Interviewer: The target is an ImmA/IrrE family metallo-endopeptidase from Rothia: MPYDPYEHADQLGLHVIEGNPGKGNRGLWAGNGIIIIRPGLTCIQFRCTLAHEIVHAEYDPPIIPRHLSPKAEAKADRIAAERLIDRKEFSRLAEMYFDNPTQLAFELGVTPKLLETYIKHHTP

The starting antibody Fv, numbered sequentially along its heavy (H:) and light (L:) chains, is: VH: QVQLQESGPGLVKPSETLSLTCTVSGFTHKYYGIHWVRQAPGKGLEWLGVIRFTGETDYNTPFTSRLTISVDTSKNQFSLKLSSVTAADTAVYYCARFRKGALEHWGQGTLVTVSS VL: EIVLTQSPDFQSVTPKEKVTITCRASQSVNNFLHWYQQKPDQSPKLLIKHISTLHSGIPSRFSGSGSGTDFTLTINSLEAEDAATYYCQQSNKNPLTFGQGTKLEIK

This is the structural model for those sequences.
């Protein structure tokens, strides 16, 4: 079953709202069951941002303003990428698009950043 | 400069396992897929399956219960095993390298005959 | 599974004539439609990838066209060495599938 971050947020009892997550951020785990996502994101950006913030809701305390460590951010990216990218489909599409990482990310439905993270941790 | 060469026995008895090796050289990048295709005498081309650089395999539906494709990365050798063979499995077997959607490099093929 | 149907199955052709072979897909294959040439006792050889892109070393008398589900291989001014069986193949969706083949013979 493909991972659906909207369904996952619902299962966890999280409320996803559009709002201001702070300068330079697309999303924020605000605590009290609330994830804030910046308006105006593409569908792919929203999906990736939501998956990332769900990881914070699962593993990290809410901090306002947000001061999560680089390690916590890297963990969130790694887990989000692992959930969003199906390994079998990655294998197939990478064989087709190995020299066009932008197109590969688009076909996988993720941002280039999350694709890069996935490649770093899931290829020999 | 990619080169592929199939090898294996030319004759296999019915009900036994057909076992082939594809030796590949000249790899230029890590994002490969090695595909297996066969051709019965006088017939068309039939895709059997693939093993990709991640170790993931995908098999054509009629072969899912009988086919195993594997790799020995230390030797750059790819193996095909097809169990419970019959005369219908008599064919020339090819390995081929997929690149950007096309099978660009093919081995020379090896004929396997299934006969008593 | 995407079925590729070639036409004709067989064609006997006079040298220097134009030859057209068609391939019809049961559903869209986008631009992942390729053509192969196979001579007797040889492995298949890639001619054209992605509908119309000539593979390296292939003579310019070969060309490809089409879109979606309908595709054509054209040989402008057939030469004796072009006697072979031709296959279309799609890679848009697994399993990879081939057309049944078109055999060209020289009159």
């Amino acid at each position: 079953m493909p991972y659906d971050p909207y369904e996952h947020a619902d299962q966890l009892g999280l409320h996803v709202i559009e709002g201001n997550p702070g300068k330079g951020n697309r999303g924020l785990w605000a605590g009290n069951g609330i994830i804030i996502i910046r308006p105006g994101l593409t569908c792919i950006q929203f999906r990736c941002t939501l998956a990332h913030e769900i990881v914070h809701a699962e593993y990290d305390p809410p901090i306002i303003p947000r001061h999560l460590s680089p390690k916590a951010e890297a963990k969130a990216d790694r887990i989000a990428a692992e959930r969003l990218i199906d390994r079998k489909e990655f294998s197939r599409l990478a064989e087709m698009y190995f020299d066009n990482p932008t197109q590969l990310a688009f076909e996988l439905g993720v941002t280039p950043k999350l694709l890069e993270t996935y490649i770093k941790h899931h290829t020999p | 400069q990619v080169q592929l060469q199939e090898s294996g026995p030319g004759l296999v008895k019915p009900s036994e396992t057909l076992s082939l090796t594809c030796t590949v050289s000249g790899f230029t990048h890590k994002y490969y897929g090695i595909h297996w295709v066969r051709q019965a005498p006088g017939k068309g081309l039939e895709w059997l399956g693939v093993i990709r650089f991640t170790g993931e395999t995908d098999y054509n539906t009629p072969f899912t219960s009988r086919l195993t494709i594997s790799v020995d990365t230390s030797k750059n050798q790819f193996s095909l095993k097809l169990s419970s063979v019959t005369a219908a499995d008599t064919a020339v077997y090819y390995c081929a390298r997929f690149r950007k959607g096309a099978l660009e490099h093919w081995g020379q093929g090896t004929l396997v005959t299934v006969s008593s | 599974e995407i079925v590729l149907t070639q036409s004709p199955d067989f064609q006997s052709v006079t040298p220097k004539e134009k030859v057209t072979i068609t391939c019809r897909a049961s559903q869209s294959v986008n631009n992942f439609l390729h053509w192969y040439q196979q001579k007797p006792d040889q492995s298949p050889k890639l001619l054209i990838k992605h509908i119309s892109t000539l593979h390296s070393g292939i003579p310019s008398r070969f060309s490809g066209s089409g879109s979606g589900t309908d595709f054509t291989l054209t040989i402008n001014s057939l030469e004796a060495e072009d006697a072979a069986t031709y296959y279309c193949q799609q890679s848009n969706k697994n399993p990879l599938t081939f057309g049944q083949g078109t055999k060209l013979e020289i009159k």

Designer: Every structure and binding verdict here comes from computation, not measurement.

Interviewer: Before I order H:p.Gly33His/H:p.His35Arg, does it hurt binding?

Designer: Yes, predicted binding suffers badly. H:Gly33 in CDR-H1 makes a backbone hydrogen bond to target Glu95, with H:His35 nearby. The mutant cannot be placed reliably, so crowding by the larger side chains is only an inference.

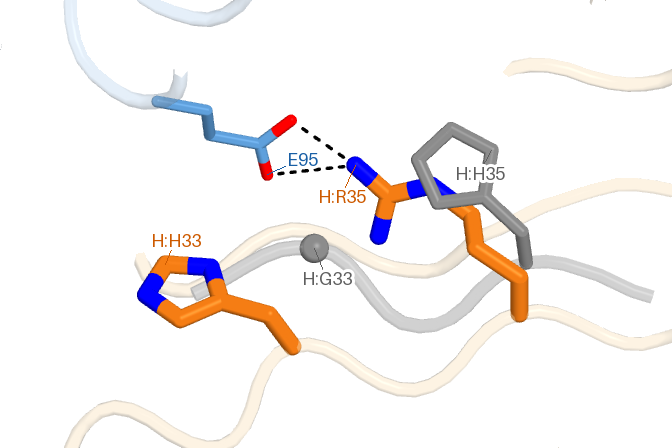
H:p.Gly33His/H:p.His35Arg by target Glu95, with old side chains gray, new ones orange and target residues blue. Each close-up shows one of several predicted models, with close polar atoms joined by dashes; the text counts only contacts that most of the models share.

Interviewer: Is H:p.Phe98His/L:p.Phe32Val an upgrade or a downgrade?

Designer: A large predicted upgrade, and it becomes the baseline. In CDR-H3, H:Phe98 rests against target Glu95 and Met96; histidine gives up Met96 but hydrogen-bonds to Glu95. L:Val32 keeps the light chain's Met96 contact. A polar ring plausibly suits the carboxylate better, though neither replacement is tested alone.

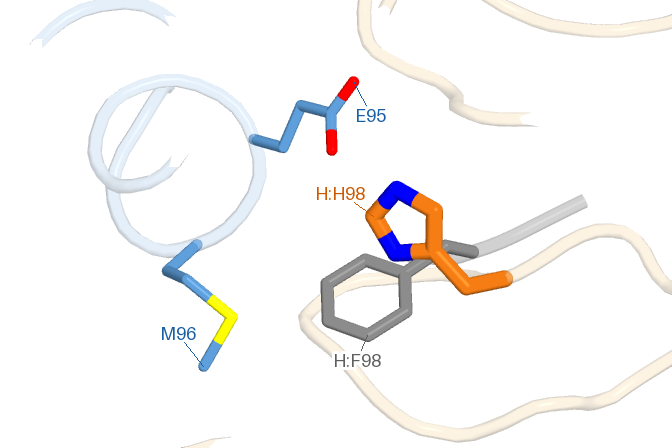
H:p.Phe98His beside target Glu95 and Met96.

Interviewer: Choose a label for H:p.Phe53Glu/H:p.Lys100Gln: beneficial, detrimental or neutral.

Designer: Strongly detrimental, as modelled. H:Phe53 covers target Ser91, Ala94 and Glu95, whereas glutamate finds no lasting partner. H:Gln100 makes a backbone hydrogen bond with target Met96, but loses lysine's salt bridge to Asp99 and packing against target Phe98. Either position could account for the drop.

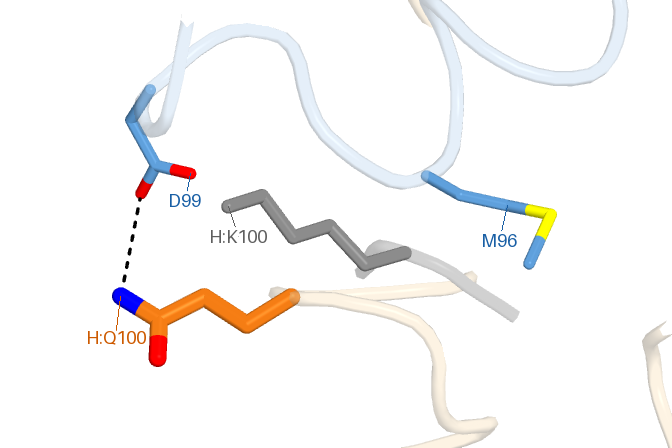
H:p.Lys100Gln near target Met96 and Asp99, with the old binder laid onto the new pose.

Interviewer: Does H:p.Thr54Glu/H:p.Gly101Ile/L:p.Lys93Asp hurt binding?

Designer: Yes, severely in the prediction, which yields no trustworthy complex. H:Thr54 in CDR-H2 hydrogen-bonds to target Ser91 and has a backbone bond to Arg87, while the other two positions only graze the target. A long glutamate may fit threonine's site poorly, but the cause is unresolved.

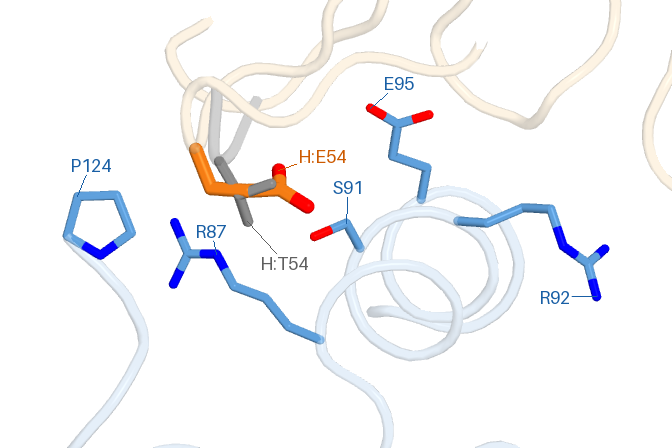
H:p.Thr54Glu laid onto the earlier pose, near target Arg87 and Ser91.

Interviewer: Upgrade or downgrade for H:p.Phe53Asn/H:p.Arg99Glu/L:p.Asn92Gln?

Designer: A steep predicted downgrade. H:Asn53 loses the ring's packing and merely brushes target Pro124. H:Glu99 brings negative charge near target Glu95, and neighbouring H:Lys100 stops packing against target Met96 and Phe98. L:Gln92 preserves the backbone bond to target Arg92. Both mutants with a polar H:53 fare poorly, suggesting the ring matters.

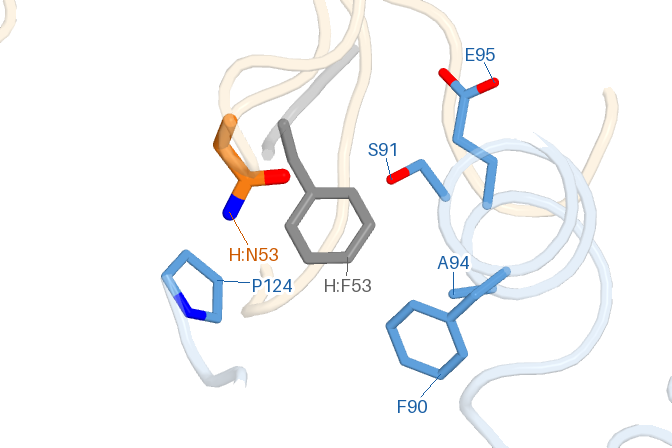
H:p.Phe53Asn with target Ser91, Ala94, Glu95 and Pro124.

Interviewer: Which label fits H:p.Arg52Phe/H:p.Asp58Asn?

Designer: Detrimental, by prediction. H:Phe52 keeps arginine's packing along target Ser91, Arg92 and Glu95, but two salt bridges disappear: H:Arg52 to Glu95, and H:Asp58 to target Lys88. The neutral side chains cannot replace them, though which loss matters is unclear.

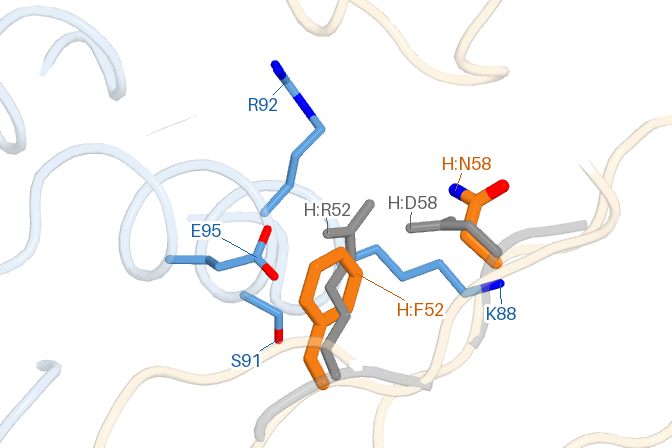
H:p.Arg52Phe/H:p.Asp58Asn facing target Lys88, Ser91, Arg92 and Glu95.

Interviewer: Would binding suffer with H:p.Lys30Thr/H:p.Tyr31Phe/L:p.Lys93Arg?

Designer: Yes, it is expected to suffer greatly. H:Phe31 still covers target Ala94 and Phe98 and adds Thr123, while the other two positions lose only faint contacts. Elsewhere, H:Thr54 loses its backbone bond to target Arg87. These shifts don't readily explain so large a drop.

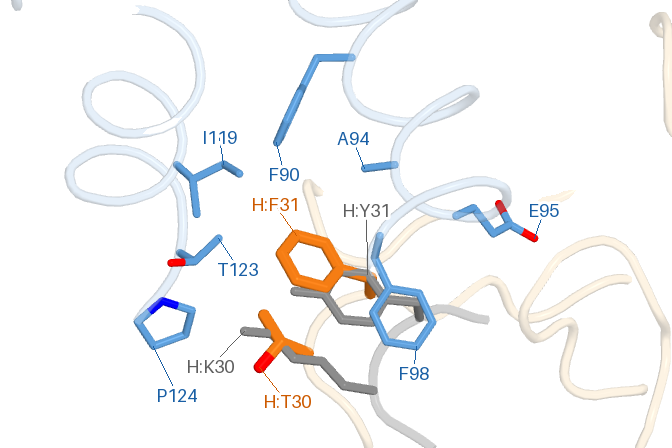
H:p.Lys30Thr/H:p.Tyr31Phe near target Ala94, Phe98 and Thr123.

Interviewer: Is H:p.Tyr32His/H:p.Gly33Asn a step up or down?

Designer: A long step down in the prediction, with no dependable placement. Both original residues sit at the edge of target Glu95. As before, a mutant enlarging H:Gly33 does badly, so there may be little room there.

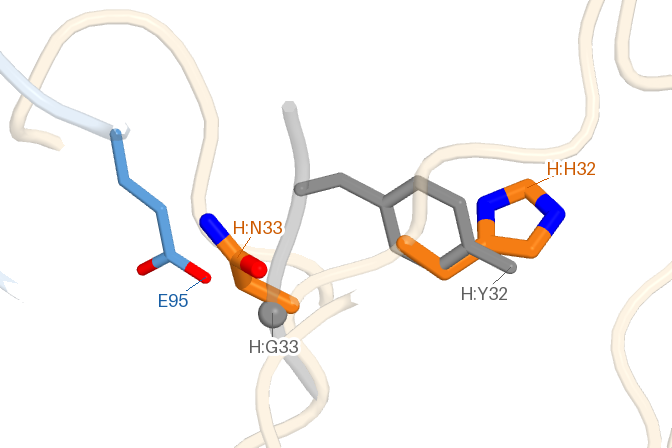
H:p.Tyr32His/H:p.Gly33Asn laid onto the earlier pose, beside target Glu95.

Interviewer: Beneficial, detrimental or neutral: H:p.Arg52Tyr/L:p.Val32Phe?

Designer: Beneficial as modelled, and this is now the baseline. H:Tyr52 lies against target Ser91 and Arg92 without arginine's salt bridge to Glu95, so that bridge appears dispensable. The restored L:Phe32 reaches target Tyr97 as well as Met96, and H:Phe53 shifts toward target Thr123 and Pro124. Broader aromatic packing may explain the pair's gain.

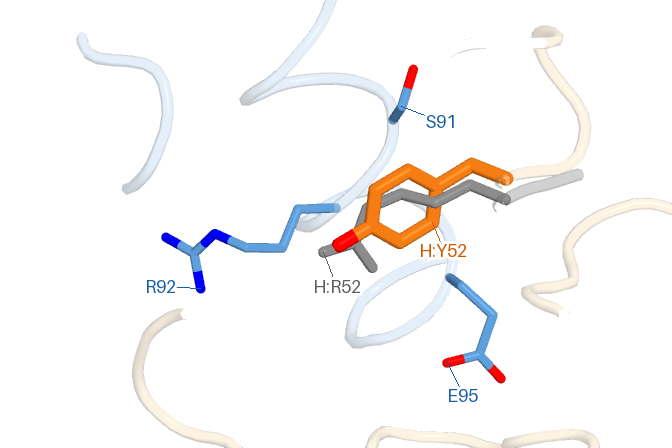
H:p.Arg52Tyr alongside target Ser91, Arg92 and Glu95.

Interviewer: Before H:p.Tyr52His/H:p.Thr54Pro goes on the order sheet, does it hurt?

Designer: Yes, predicted binding falls sharply, and no reliable arrangement emerges. Histidine offers target Ser91 and Arg92 a smaller ring. Proline lacks threonine's hydroxyl and backbone NH, so it could disrupt the bonds to target Ser91 and Arg87.

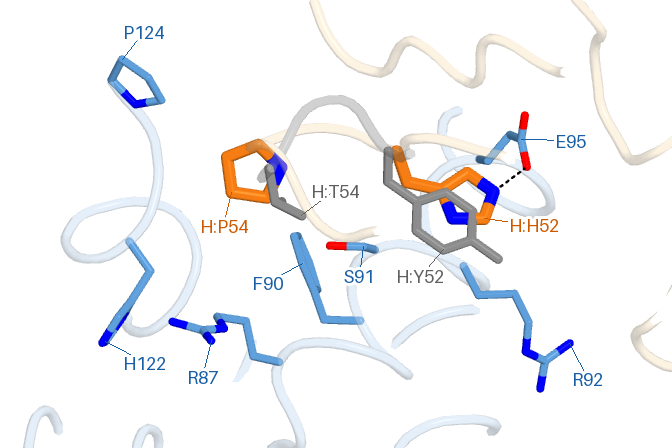
H:p.Tyr52His/H:p.Thr54Pro with target Arg87, Phe90, Ser91 and Arg92.

Interviewer: Is L:p.Phe32Ile/L:p.Asn92Arg an upgrade or a downgrade?

Designer: Neither; a predicted sideways move, so the baseline stays. L:Ile32 holds target Met96 but loses Tyr97. L:Arg92 retains the backbone bond to target Arg92 despite bringing like charges together.

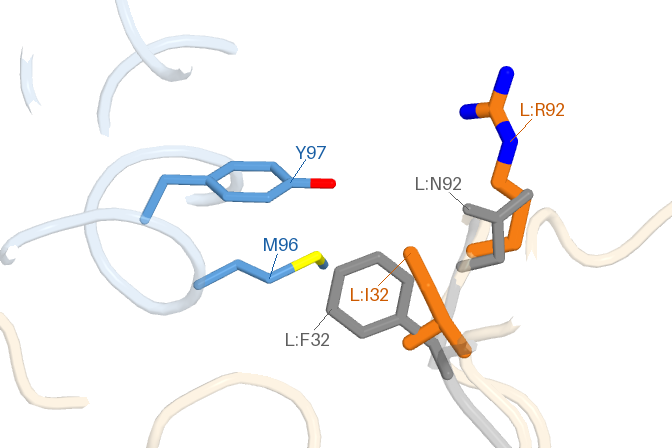
L:p.Phe32Ile/L:p.Asn92Arg with target Met96 and Tyr97.

Interviewer: How would you label H:p.Arg99Tyr/L:p.Asn92Val?

Designer: Neutral in the prediction, and not carried forward. H:Tyr99 settles against target Phe98, which arginine only skims. L:Val92 keeps the bond to target Arg92, presumably because a backbone bond needs no particular side chain.

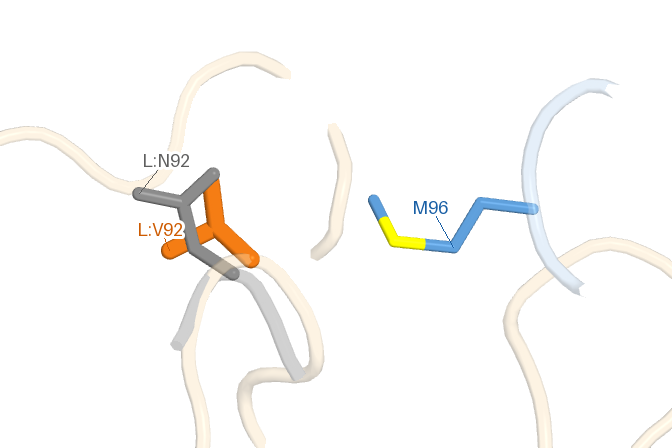
L:p.Asn92Val near target Met96.

Interviewer: Does H:p.Arg99Leu/L:p.Asn92Gln cost any binding?

Designer: No, it is predicted to be essentially neutral, leaving the baseline unchanged. H:Leu99 also meets target Phe98, L:Gln92 keeps the backbone bond, and H:Phe53 slips off target Pro124. Both replaced positions seem tolerant.

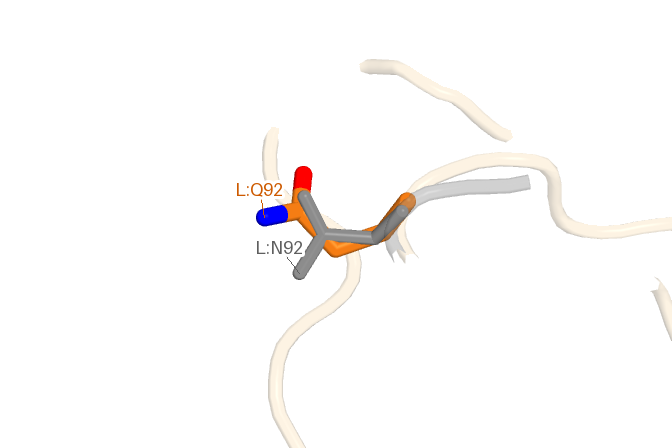
L:p.Asn92Gln, with no target residue close enough to draw.

Interviewer: Would H:p.Tyr52Gln/H:p.Glu56Gln be an upgrade or a downgrade?

Designer: A large computed downgrade. H:Gln52 touches target Ser91 but no longer Arg92. H:Gln56 has nearly glutamate's shape without its charge, and loses the salt bridge to target Arg87 and the contact with Lys88. A bridge gained between H:Asp58 and Lys88 apparently cannot compensate.

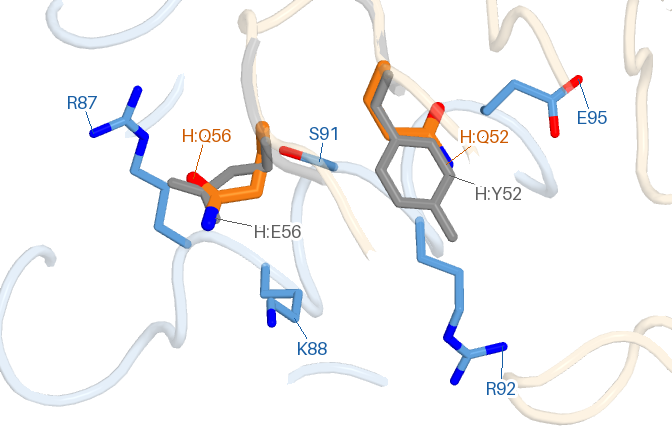
H:p.Tyr52Gln/H:p.Glu56Gln opposite target Arg87, Lys88, Ser91 and Arg92.

Interviewer: Pick a label for H:p.His98Ala/H:p.Arg99Tyr/H:p.Gly101Arg.

Designer: Beneficial by prediction, and it becomes the baseline. H:Ala98 gives up histidine's hydrogen bond to target Glu95. H:Arg101 exchanges glycine's backbone bond to Glu95 for a salt bridge, and stretches across target Arg92 and Met96 despite the nearby positive charge. H:Tyr99 meets target Phe98. Alanine may make room for arginine, but the gain belongs to all three together.

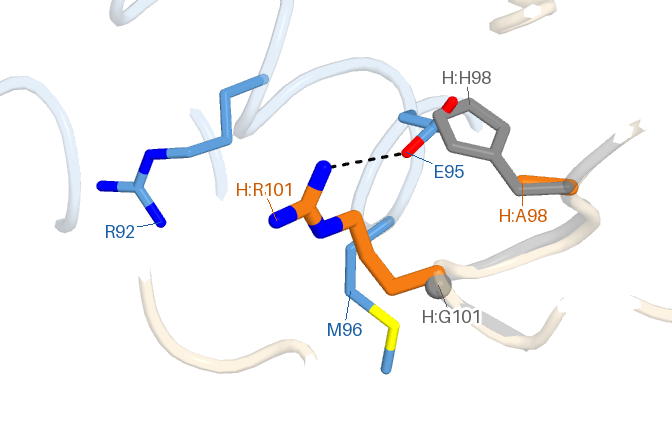
H:p.His98Ala/H:p.Gly101Arg with target Arg92, Glu95 and Met96.

Interviewer: If I order H:p.Asp58Glu/H:p.Ala98Gly, does binding suffer?

Designer: No, predicted binding is about the same, and the baseline stands. Either acid at H:58 rests against target Lys88. H:Gly98 loses most of alanine's contact with target Glu95, suggesting that the methyl group contributes little.

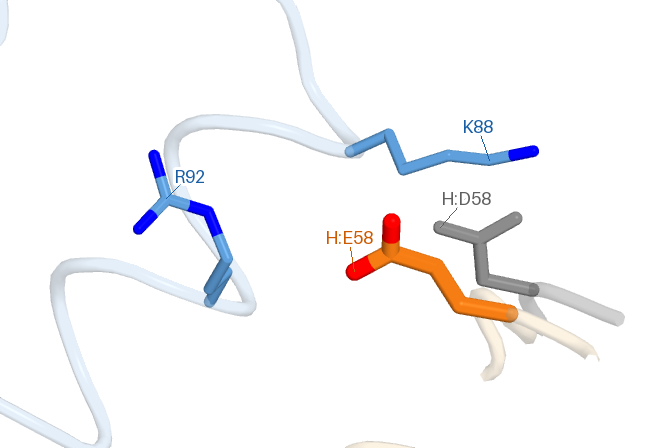
H:p.Asp58Glu near target Lys88 and Arg92.

Interviewer: Is H:p.Tyr52Lys/H:p.Asp58Tyr/H:p.Arg101Lys an upgrade or a downgrade?

Designer: A major predicted downgrade, without a credible bound structure. It removes the ring beside target Arg92 and the acid beside Lys88, and H:Lys101 may not reproduce arginine's broad contact with target Glu95. Any of these could contribute.

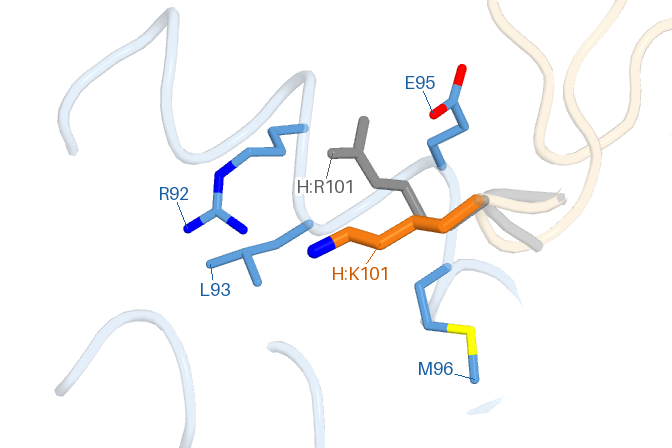
H:p.Arg101Lys laid onto the earlier pose, near target Arg92, Glu95 and Met96.

Interviewer: Which design ranks highest overall?

Designer: The one carrying H:p.Arg52Tyr/H:p.Phe98Ala/H:p.Arg99Tyr/H:p.Gly101Arg relative to the start, with the starting light chain. Its interface is confidently modelled, and its predicted binding is far better than the start's: VH: QVQLQESGPGLVKPSETLSLTCTVSGFTHKYYGIHWVRQAPGKGLEWLGVIYFTGETDYNTPFTSRLTISVDTSKNQFSLKLSSVTAADTAVYYCARAYKRALEHWGQGTLVTVSS VL: EIVLTQSPDFQSVTPKEKVTITCRASQSVNNFLHWYQQKPDQSPKLLIKHISTLHSGIPSRFSGSGSGTDFTLTINSLEAEDAATYYCQQSNKNPLTFGQGTKLEIK

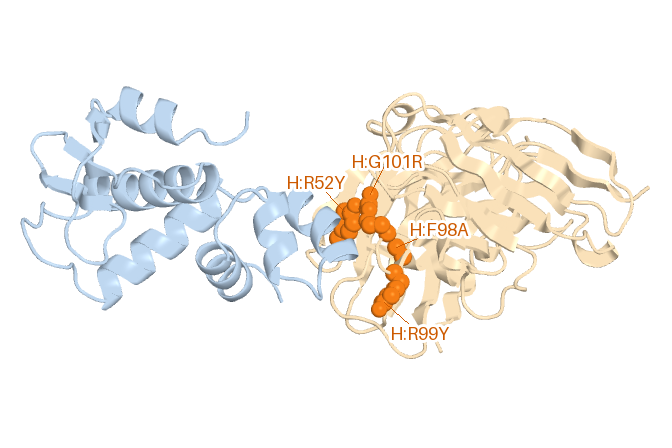
The whole final complex, target pale blue and binder pale orange, with side chains that differ from the start as orange spheres.

Interviewer: What does this target want from a binder?

Designer: The predictions favor surrounding target Glu95 with polar partners: the H:Gly33 backbone, H:His35 and positively charged H:Arg101, with a small residue at H:98 alongside. In CDR-H2, they favor tyrosine at H:52 over target Ser91 and Arg92, phenylalanine at H:53 against target Phe90 and Pro124, and threonine at H:54 for hydrogen bonding. Acids at H:56 and H:58 face target Arg87 and Lys88, H:Lys100 pairs with target Asp99, and a hydrophobic L:32 covers target Met96. H:Tyr31 and H:Tyr99 meet target Phe98, although H:99, like L:92, accepts several side chains.

The predictions disfavor enlarging H:Gly33, making H:53 polar, putting glutamate or proline at H:54, and removing the charges at H:56 or H:100. Every mutant combines replacements, so these preferences for single positions remain inferences.